# Refining a nanobody against a LytR/AlgR family response regulator

The nanobody covered one face of a target helix, the loop following it, and a neighbouring stretch where another loop enters a helix. This surface belongs to a LytR/AlgR family response regulator transcription factor from Cytophagales. Every structure and binding effect described here was computed, not measured.

Target sequence: MKYTYVIVDDDEAFVTLLKHQLSFFDDLEFLESYGRTISAATGIERLKPDIIFLDMEVDILTGLDILKVVHPKSKIIVISNSMAYQEEADALGVHDYIQKPIESLDRLRESVDRIATS

Starting nanobody: QVQLQESGGGLVQSGGSLRLSCAASRNGVSLDAVGWYRQAPGNQRELVASIAPADTALYVDSVKGRFTISRDIAENTVYLQMNSLNPEDTAVYYCKGILEEDGTEDSYWGKGTQVTVSS

Predicted structure:
């Protein structure tokens, strides 16, 4: 069984890194990536992904603004350079919060596995 | 068609080192990402290390600090340097390569190389 996902992050190098790392996970299917908040909101409503990998610092708005506007049913895994947004993200019900850089394959695997238990 | 070939496996004493290689069969092909998996008898195949563009590598915790994945662009080869080996590292090691061409992503598996670590 595969979970569909999108990546929302304006750092193209990180998007490429994350997509390729996740391609080694047999239970995931990549749909699309978005580097701008407006495109991400529209795309999420259209594609209805199972998982959103969400950066908190996307263009001039934060990833939290996407969550507040779109209200997606997707499971949200935040990946951010800063832990400053963690309390607000938790209050909005994000599934996990990973600080960049991703330290190990185990941390990434664990985050994805939590989707199956929630 | 791209084929991957692992090499460098063998028998080694606990505490020893091995260097595995993963090479693509077609000249001029540069894999975008490579993952190393291992499968011990009776277990599922597990991802242990990966390398993505800009030589960004990730590892599982059980091998971090002991294994190093790297690539040699000139030889079109990805390596897995395995140091401080212990019997728990005994497995068949496989590489999986990702190649993106014209917006299409393909993956290829190697045939595996046996690593045996004796106590």
């Amino acid at each position: 069984m595969k979970y569909t996902y999108v990546i929302v992050d304006d750092d193209e190098a990180f998007v490429t890194l994350l997509k390729h790392q996740l391609s080694f996970f047999d239970d995931l299917e990549f749909l699309e990536s978005y580097g701008r908040t407006i495109s991400a909101a529209t795309g999420i409503e259209r594609l209805k992904p199972d998982i959103i990998f969400l950066d908190m610092e996307v263009d001039i708005l934060t990833g939290l603004d996407i969550l507040k506007v779109v209200h997606p049913k997707s499971k949200i895994i935040v990946i951010s350079n800063s832990m400053a947004y963690q309390e607000e993200a938790d209050a909005l019900g994000v599934h996990d919060y990973i600080q960049k850089p991703i330290e190990s394959l185990d941390r990434l695997r664990e985050s994805v596995d939590r989707i199956a238990t929630s | 068609q791209v084929q991957l070939q692992e090499s460098g496996g063998g028998l080694v004493q606990s505490g020893g080192s091995l260097r595995l290689s993963c090479a693509a069969s077609r000249n001029g092909v540069s894999l975008d990402a490579v993952g190393w998996y291992r499968q011990a008898p009776g277990n599922q195949r597990e991802l242990v290390a990966s390398i993505a563009p800009a030589d960004t590598a990730l590892y599982v915790d059980s091998v971090k600090g002991r294994f190093t994945i790297s690539r040699d662009i000139a030889e079109n080869t990805v390596y897995l340097q395995m140091n401080s080996l212990n019997p728990e590292d005994t497995a068949v090691y496989y590489c999986k390569g990702i190649l993106e061409e014209d917006g299409t992503e393909d993956s290829y598996w190697g045939k595996g190389t046996q690593v045996t670590v004796s106590s």

Residues are numbered sequentially along each chain, rather than by an antibody scheme. In the starting design, the first incumbent, target Phe24 was surrounded by residues from the framework and all three binding loops (CDRs). CDR2 reached from target Thr16, Leu17 and Gln21 across to Leu105, and all three CDRs met target His20.

## 1. Candidate A52N

A52N replaced a CDR2 alanine that rested against target Leu17 and Gln21. Relative to the incumbent, it was predicted to bind worse.

Asn52 kept Leu17 but lost Gln21, while binder Pro53 and Thr56 parted from target Thr16 and Leu17, respectively. New hydrogen bonds, from binder Lys96 to the target Ser23 backbone and binder Glu105 to target His20, did not compensate. A polar amide probably suited this partly hydrophobic patch poorly.

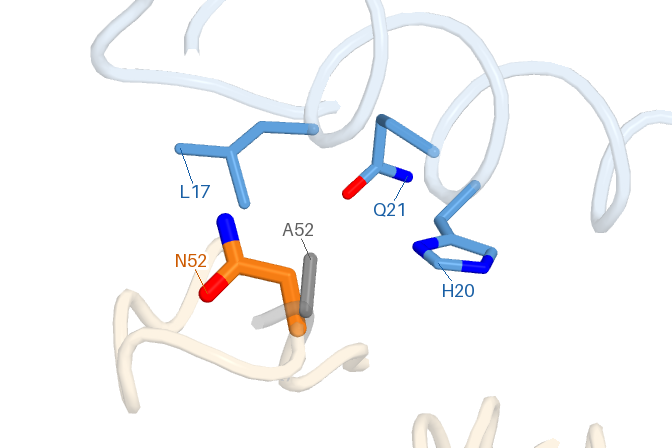
A52N with target Leu17, His20 and Gln21, showing the old side chain in gray, the new in orange and target residues in blue. Throughout, dashed lines are the polar contacts of just the one model drawn; the description keeps to bonds found in a majority of the models.

## 2. Candidate G35M

G35M put methionine in place of a CDR1 glycine that only grazed target Phe24. The variant was expected to bind far less avidly than the incumbent.

No reliable binding pose emerged. Glycine has no side chain, and adding one may have taken space that Phe24 needed.

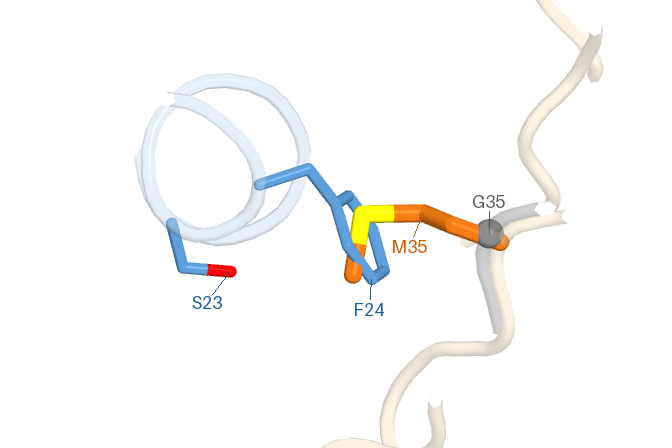
G35M laid onto the incumbent's pose, beside target Ser23 and Phe24.

## 3. Candidate G35T and S50Q

G35T changed the same glycine, while S50Q replaced a CDR2 serine that hydrogen-bonded to target Gln21 and touched Phe24. The predicted outcome was a much looser binder than the incumbent.

The complex could not be modelled with confidence. Both mutations added bulk near Phe24, so crowding was plausible, though neither could be blamed individually.

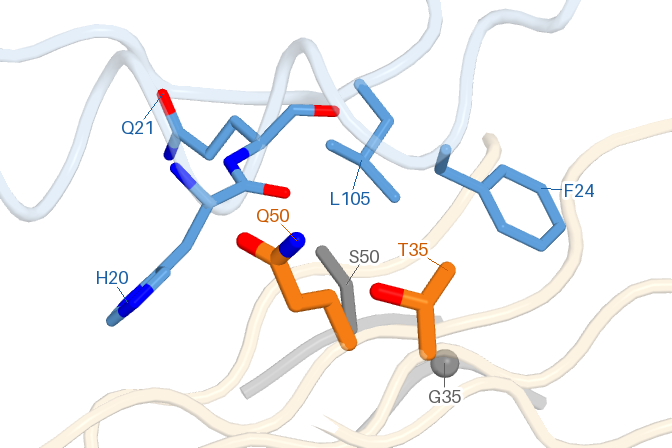
G35T and S50Q with target His20, Gln21, Phe24 and Leu105.

## 4. Candidate K96H

K96H altered a CDR3 lysine that lay against target Phe24 and formed a salt bridge with Asp26. Following this mutation, modelled binding fell far below the incumbent's.

The nanobody's placement became uncertain. Histidine is shorter than lysine and mostly neutral, so it probably could not supply the same reach and charge.

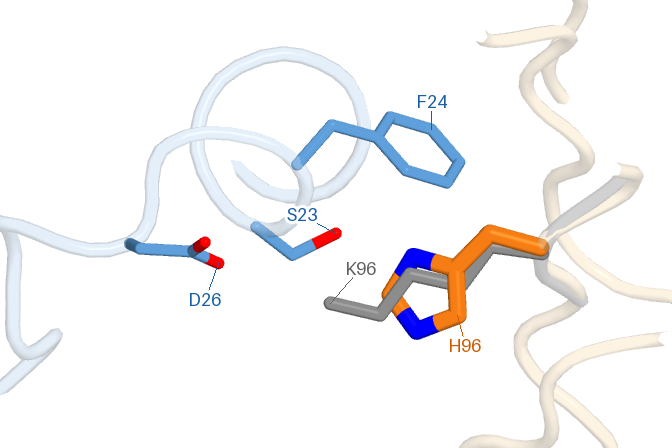
K96H laid onto the incumbent's pose, with target Ser23, Phe24 and Asp26.

## 5. Candidate G35Y and S50P

G35Y and S50P changed the binder glycine beside target Phe24 and the serine bonded to target Gln21. The prediction amounted to a large loss for binding against the incumbent.

There was no trustworthy pose to inspect. Tyrosine adds a large ring, while proline removes a hydroxyl and constrains the backbone; either could have disturbed the fit.

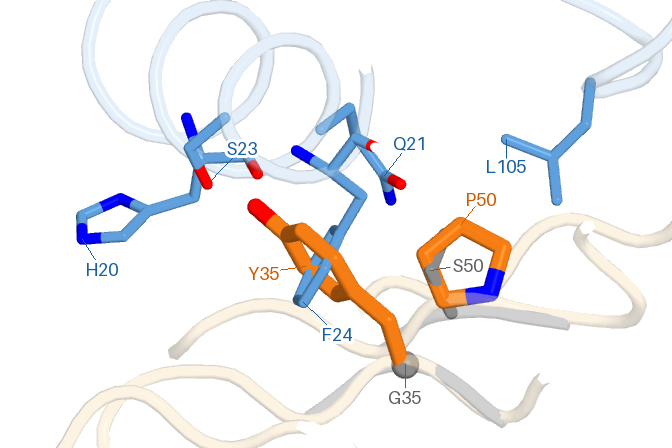
G35Y and S50P laid onto the incumbent's pose, with target His20, Gln21, Ser23, Phe24 and Leu105.

## 6. Candidate G35E and L58S

G35E placed an acid beside target Phe24, and L58S shortened a CDR2 leucine that touched target Gln21, Ile102, Ser104 and Leu105. Relative to the incumbent, the pair was predicted to bind far worse.

No dependable complex was found. Burying a charge and giving up hydrophobic packing were both possible costs.

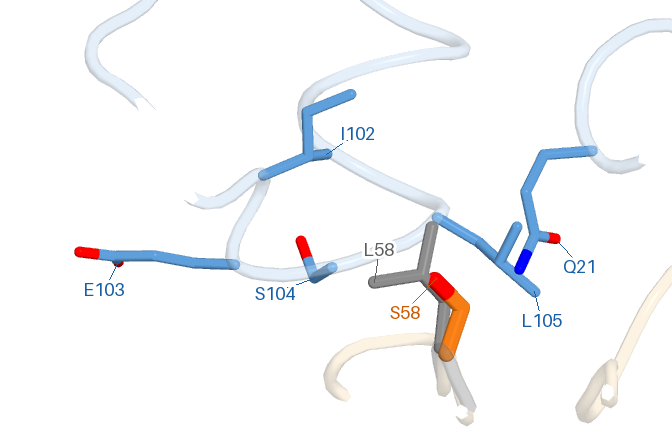
L58S laid onto the incumbent's pose, with target Gln21 and Ile102 through Leu105.

## 7. Candidate A33M and Y59T

A33M enlarged a CDR1 alanine against target His20 and Phe24. Y59T replaced a CDR2 tyrosine whose backbone hydrogen-bonded to that of target Leu105. The variant was expected to bind less avidly than the incumbent.

Both new residues kept those contacts. Elsewhere, binder Pro53 left target Thr16, binder Lys96 left target Phe24, and binder Lys64 lost its hydrogen bond to the target Glu103 backbone. One or both mutations may have shifted the wider interface.

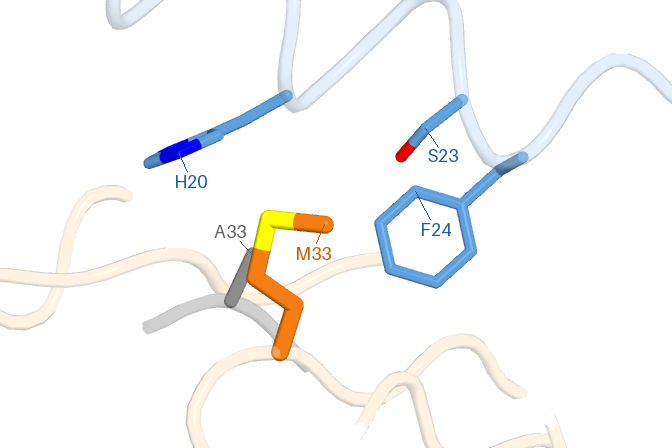
A33M with target His20, Ser23 and Phe24.

## 8. Candidate A52L and E100M

A52L enlarged the CDR2 alanine on target Leu17 and Gln21, while E100M replaced a CDR3 glutamate salt-bridged to target Lys19. The computed outcome was a tighter binder, and this candidate became the incumbent.

Leu52 retained both contacts and added target His20, whereas Met100 found no steady partner. Fuller hydrophobic packing along the helix was a plausible explanation, but the mutations came together, so neither earned sole credit.

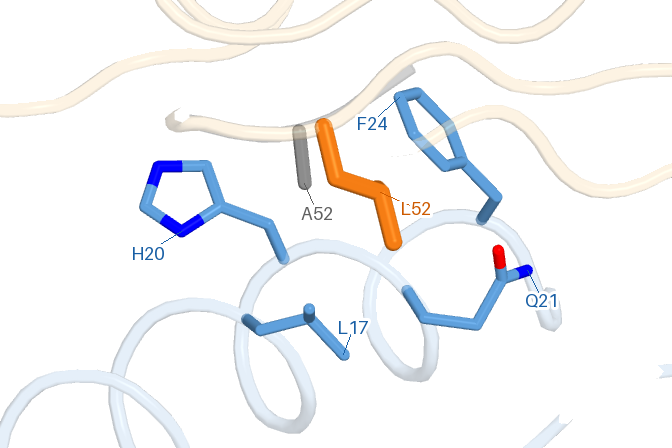
A52L with target Leu17, His20, Gln21 and Phe24.

## 9. Candidate E105L

E105L replaced a CDR3 glutamate that, in the incumbent, hydrogen-bonded to target His20. Following this mutation, the target was predicted to be bound better, and E105L joined A52L and E100M in a new incumbent.

Binder Leu105 only brushed target Ser23, but binder Met100 now settled against target Lys19 and His20. The benefit may have been indirect, through a repositioned CDR3.

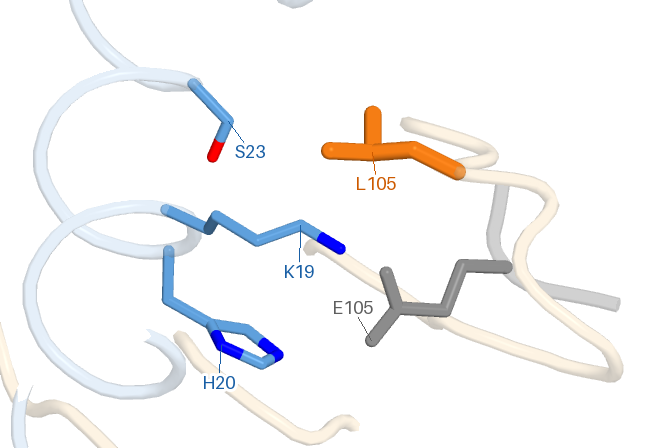
Binder mutation E105L with target Lys19, His20 and Ser23.

## 10. Candidate S50W

S50W substituted tryptophan for the CDR2 serine that bonded to target Gln21 and touched Phe24. Against the incumbent, the modelling pointed to a large loss for binding.

It yielded no convincing pose. As with glutamine and proline here, the small hydroxyl was gone, and the large ring probably had too little room.

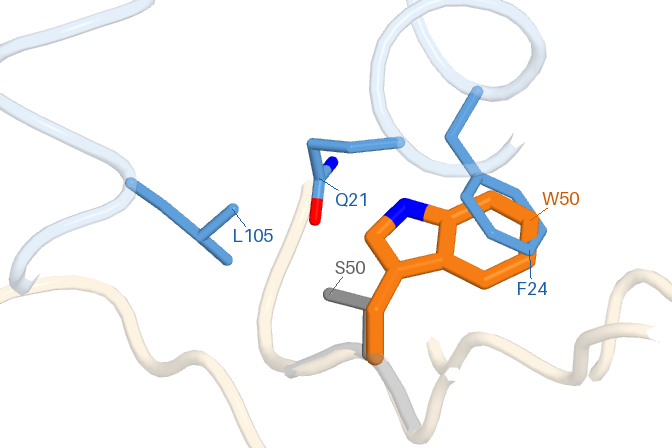
S50W laid onto the incumbent's pose, with target Gln21, Phe24 and Leu105.

## 11. Candidate M100Q

M100Q exchanged the CDR3 methionine on target Lys19 and His20 for a polar residue of similar length. Relative to the incumbent, it was predicted to bind about the same, and methionine stayed.

Gln100 only skimmed His20, but binder Leu105 now leaned on both target residues. The two CDR3 positions seemed able to cover this patch in turn.

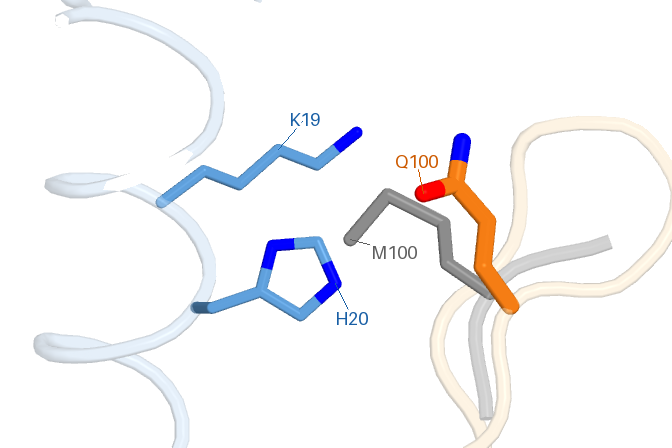
M100Q with target Lys19 and His20.

## 12. Candidate P53N and Y59V

In CDR2, P53N replaced a proline resting on target Thr16 and His20, and Y59V replaced the tyrosine backbone-bonded to target Leu105. The variant was expected to bind much less avidly than the incumbent.

Asn53 hydrogen-bonded to His20 and binder Leu52 reached target Phe24, but Val59 lost the backbone bond. Binder Leu58 also left target Gln21 and Ile102, and binder Asp61 lost a hydrogen bond to target Ser104. Together, the mutations probably unsettled CDR2 and the adjoining framework.

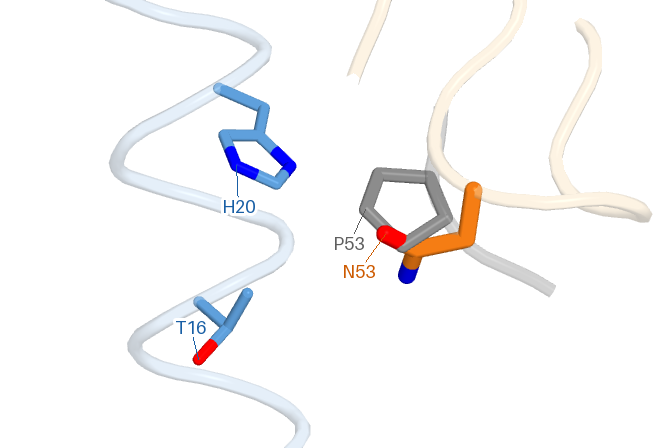
P53N with target Thr16 and His20.

## 13. Candidate G35P

G35P introduced proline at the CDR1 glycine bordering target Phe24. The predicted outcome was far looser binding than the incumbent's.

The pose was unresolved, as in every candidate that replaced Gly35. This suggested a need for glycine's small size or backbone freedom, despite its minimal contact.

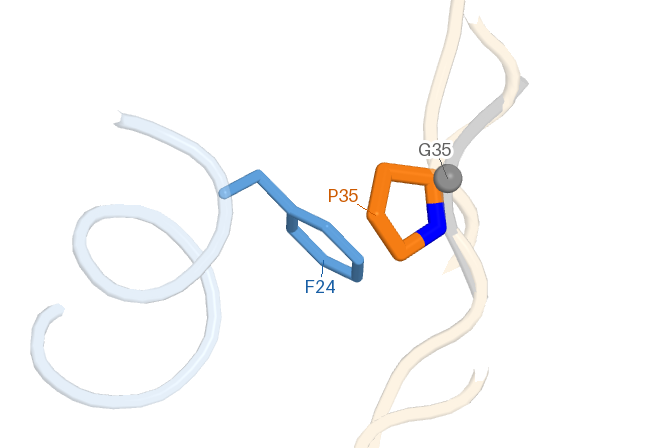
G35P laid onto the incumbent's pose, beside target Phe24.

## 14. Candidate L52V and L58G

L52V and L58G trimmed two CDR2 leucines. The first touched target Leu17, His20 and Gln21, and the second Gln21, Ile102, Glu103 and Leu105. Following these mutations, computed binding was weaker than the incumbent's.

Val52 kept its partners, whereas Gly58 scarcely reached target Leu105. In CDR3, Met100 left target Lys19, the Gly103 backbone bonded to that lysine, and binder Leu105 met target His20. Lost packing at position 58 was the likelier cause, though it was not isolated.

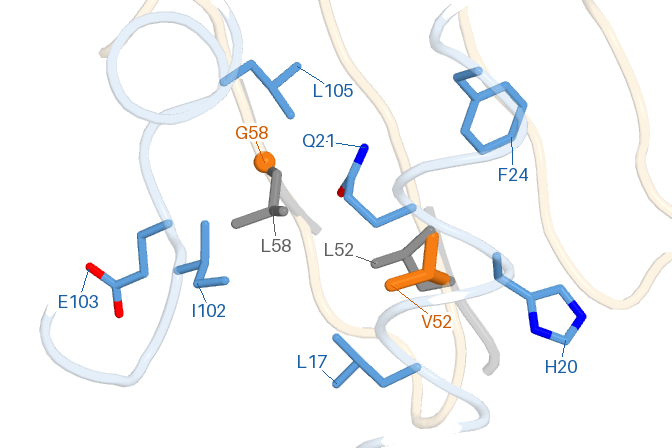
L52V and L58G with target Leu17, His20, Gln21, Phe24, Ile102, Glu103 and Leu105.

## 15. Candidate L52Y

L52Y put an aromatic ring where the CDR2 leucine met target Leu17, His20 and Gln21. Compared with the incumbent, this was a large predicted loss for binding.

Tyr52 kept those contacts and added target Phe24. However, binder Ser50 lost its hydrogen bond to Gln21, and binder Leu47 and Thr56 separated from target Phe25 and Leu17, respectively. The ring apparently made room at its neighbours' expense.

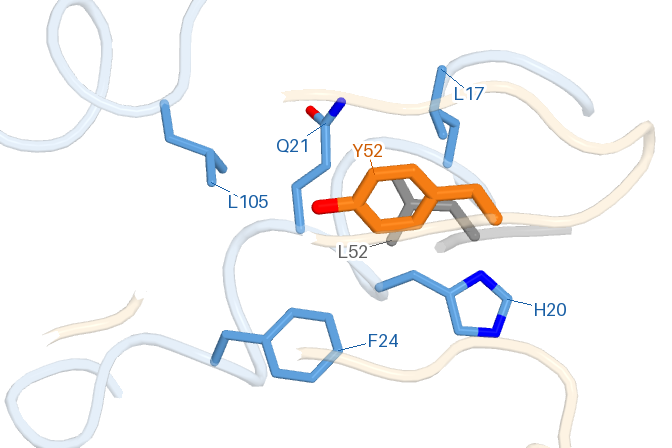
L52Y with target Leu17, His20, Gln21, Phe24 and Leu105.

## 16. Candidate S50E and L52V

S50E replaced the CDR2 serine bonded to target Gln21, and L52V shortened the leucine on target Leu17, His20 and Gln21. Relative to the incumbent, the pair was predicted to bind far worse.

Val52 again kept its contacts. Glu50 pressed against target Gln21, Phe24 and Leu105 without the hydrogen bond. An acid in these largely nonpolar surroundings was probably costly, although valine may have contributed.

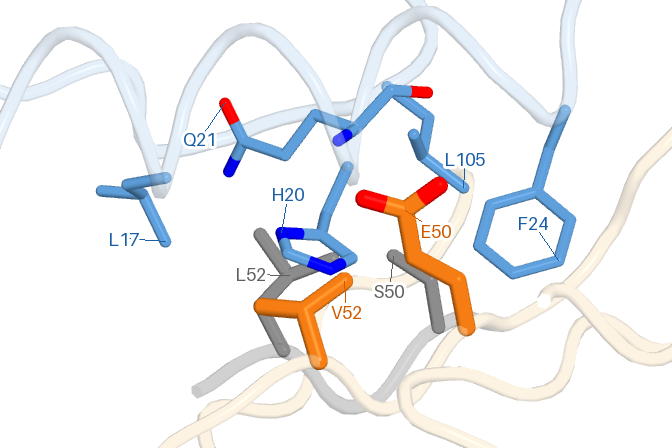
S50E and L52V with target Leu17, His20, Gln21, Phe24 and Leu105.

## 17. Candidate V34P and Y59W

V34P changed a CDR1 valine in marginal contact with target Phe24, and Y59W enlarged the CDR2 tyrosine backbone-bonded to target Leu105. The variant was expected to bind far less avidly than the incumbent.

Without a credible pose, contacts could not explain the result. Proline may have distorted the strand carrying binder Gly35, but tryptophan could not be ruled out.

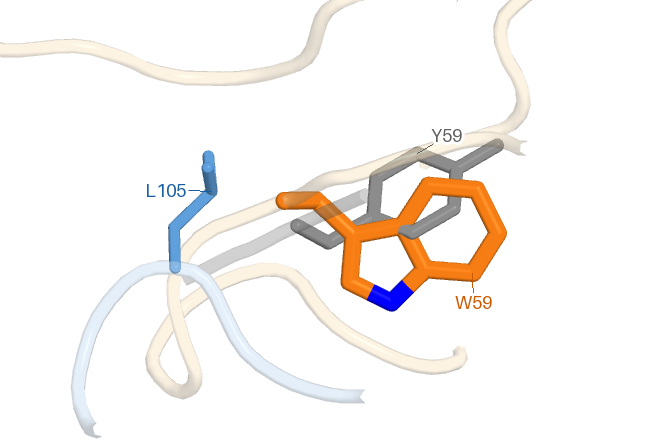
Y59W laid onto the incumbent's pose, beside target Leu105.

## 18. Candidate L58W

L58W enlarged the CDR2 leucine nestled among target Gln21, Ile102, Glu103 and Leu105. Following this mutation, the target was predicted to be bound far worse than by the incumbent.

The nanobody could not be placed reliably, and tryptophan was probably too bulky. Alongside the serine and glycine candidates, this suggested a site suited to a medium hydrophobic side chain.

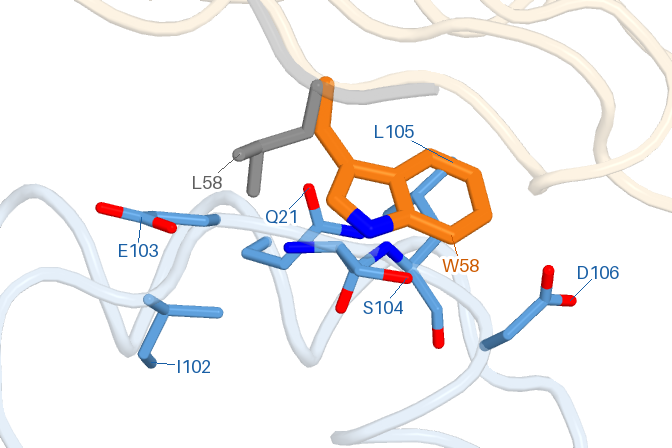
L58W laid onto the incumbent's pose, with target Gln21 and Ile102 through Asp106.

## What this target wants from a binder

The best design was candidate 9, carrying A52L, E100M and E105L. It had a confidently modelled interface and was predicted to bind far better than the starting nanobody.

Final nanobody: QVQLQESGGGLVQSGGSLRLSCAASRNGVSLDAVGWYRQAPGNQRELVASILPADTALYVDSVKGRFTISRDIAENTVYLQMNSLNPEDTAVYYCKGILMEDGTLDSYWGKGTQVTVSS

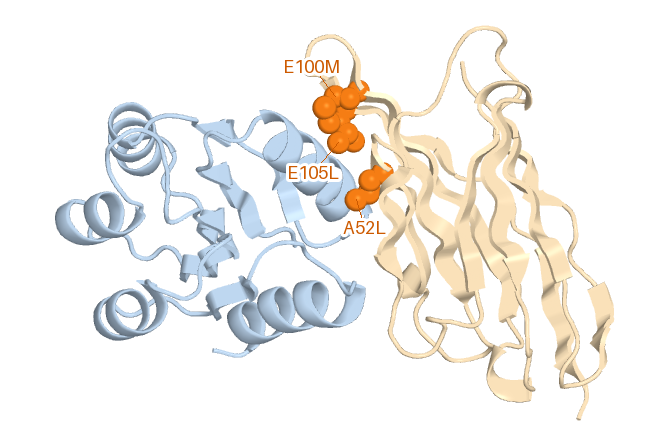
The final complex, with the target pale blue, the binder pale orange and side chains that differ from the start as orange spheres.

The predictions favored an undisturbed enclosure for target Phe24, built from binder Ala33, Tyr37, Leu47, Ser50, Lys96 and Ile98. Here they preferred glycine at 35, a small hydroxyl at 50 for target Gln21, and a long, positive side chain at 96 for target Asp26.

In CDR2, they favored leucine-sized hydrophobic residues at 52 and 58, with Pro53 retained and the backbone bond from Tyr59 to target Leu105 intact. CDR3 appeared more adaptable near target Lys19 and His20: leucine was preferred to glutamate at binder position 105, and methionine and glutamine served about equally at 100.

The predictions argued against large aromatic rings at binder positions 50, 52 and 58, asparagine at 52, and every replacement tried for Gly35 or Ser50. They favored added packing along the target helix only when the existing fit around Gln21 and Phe24 survived.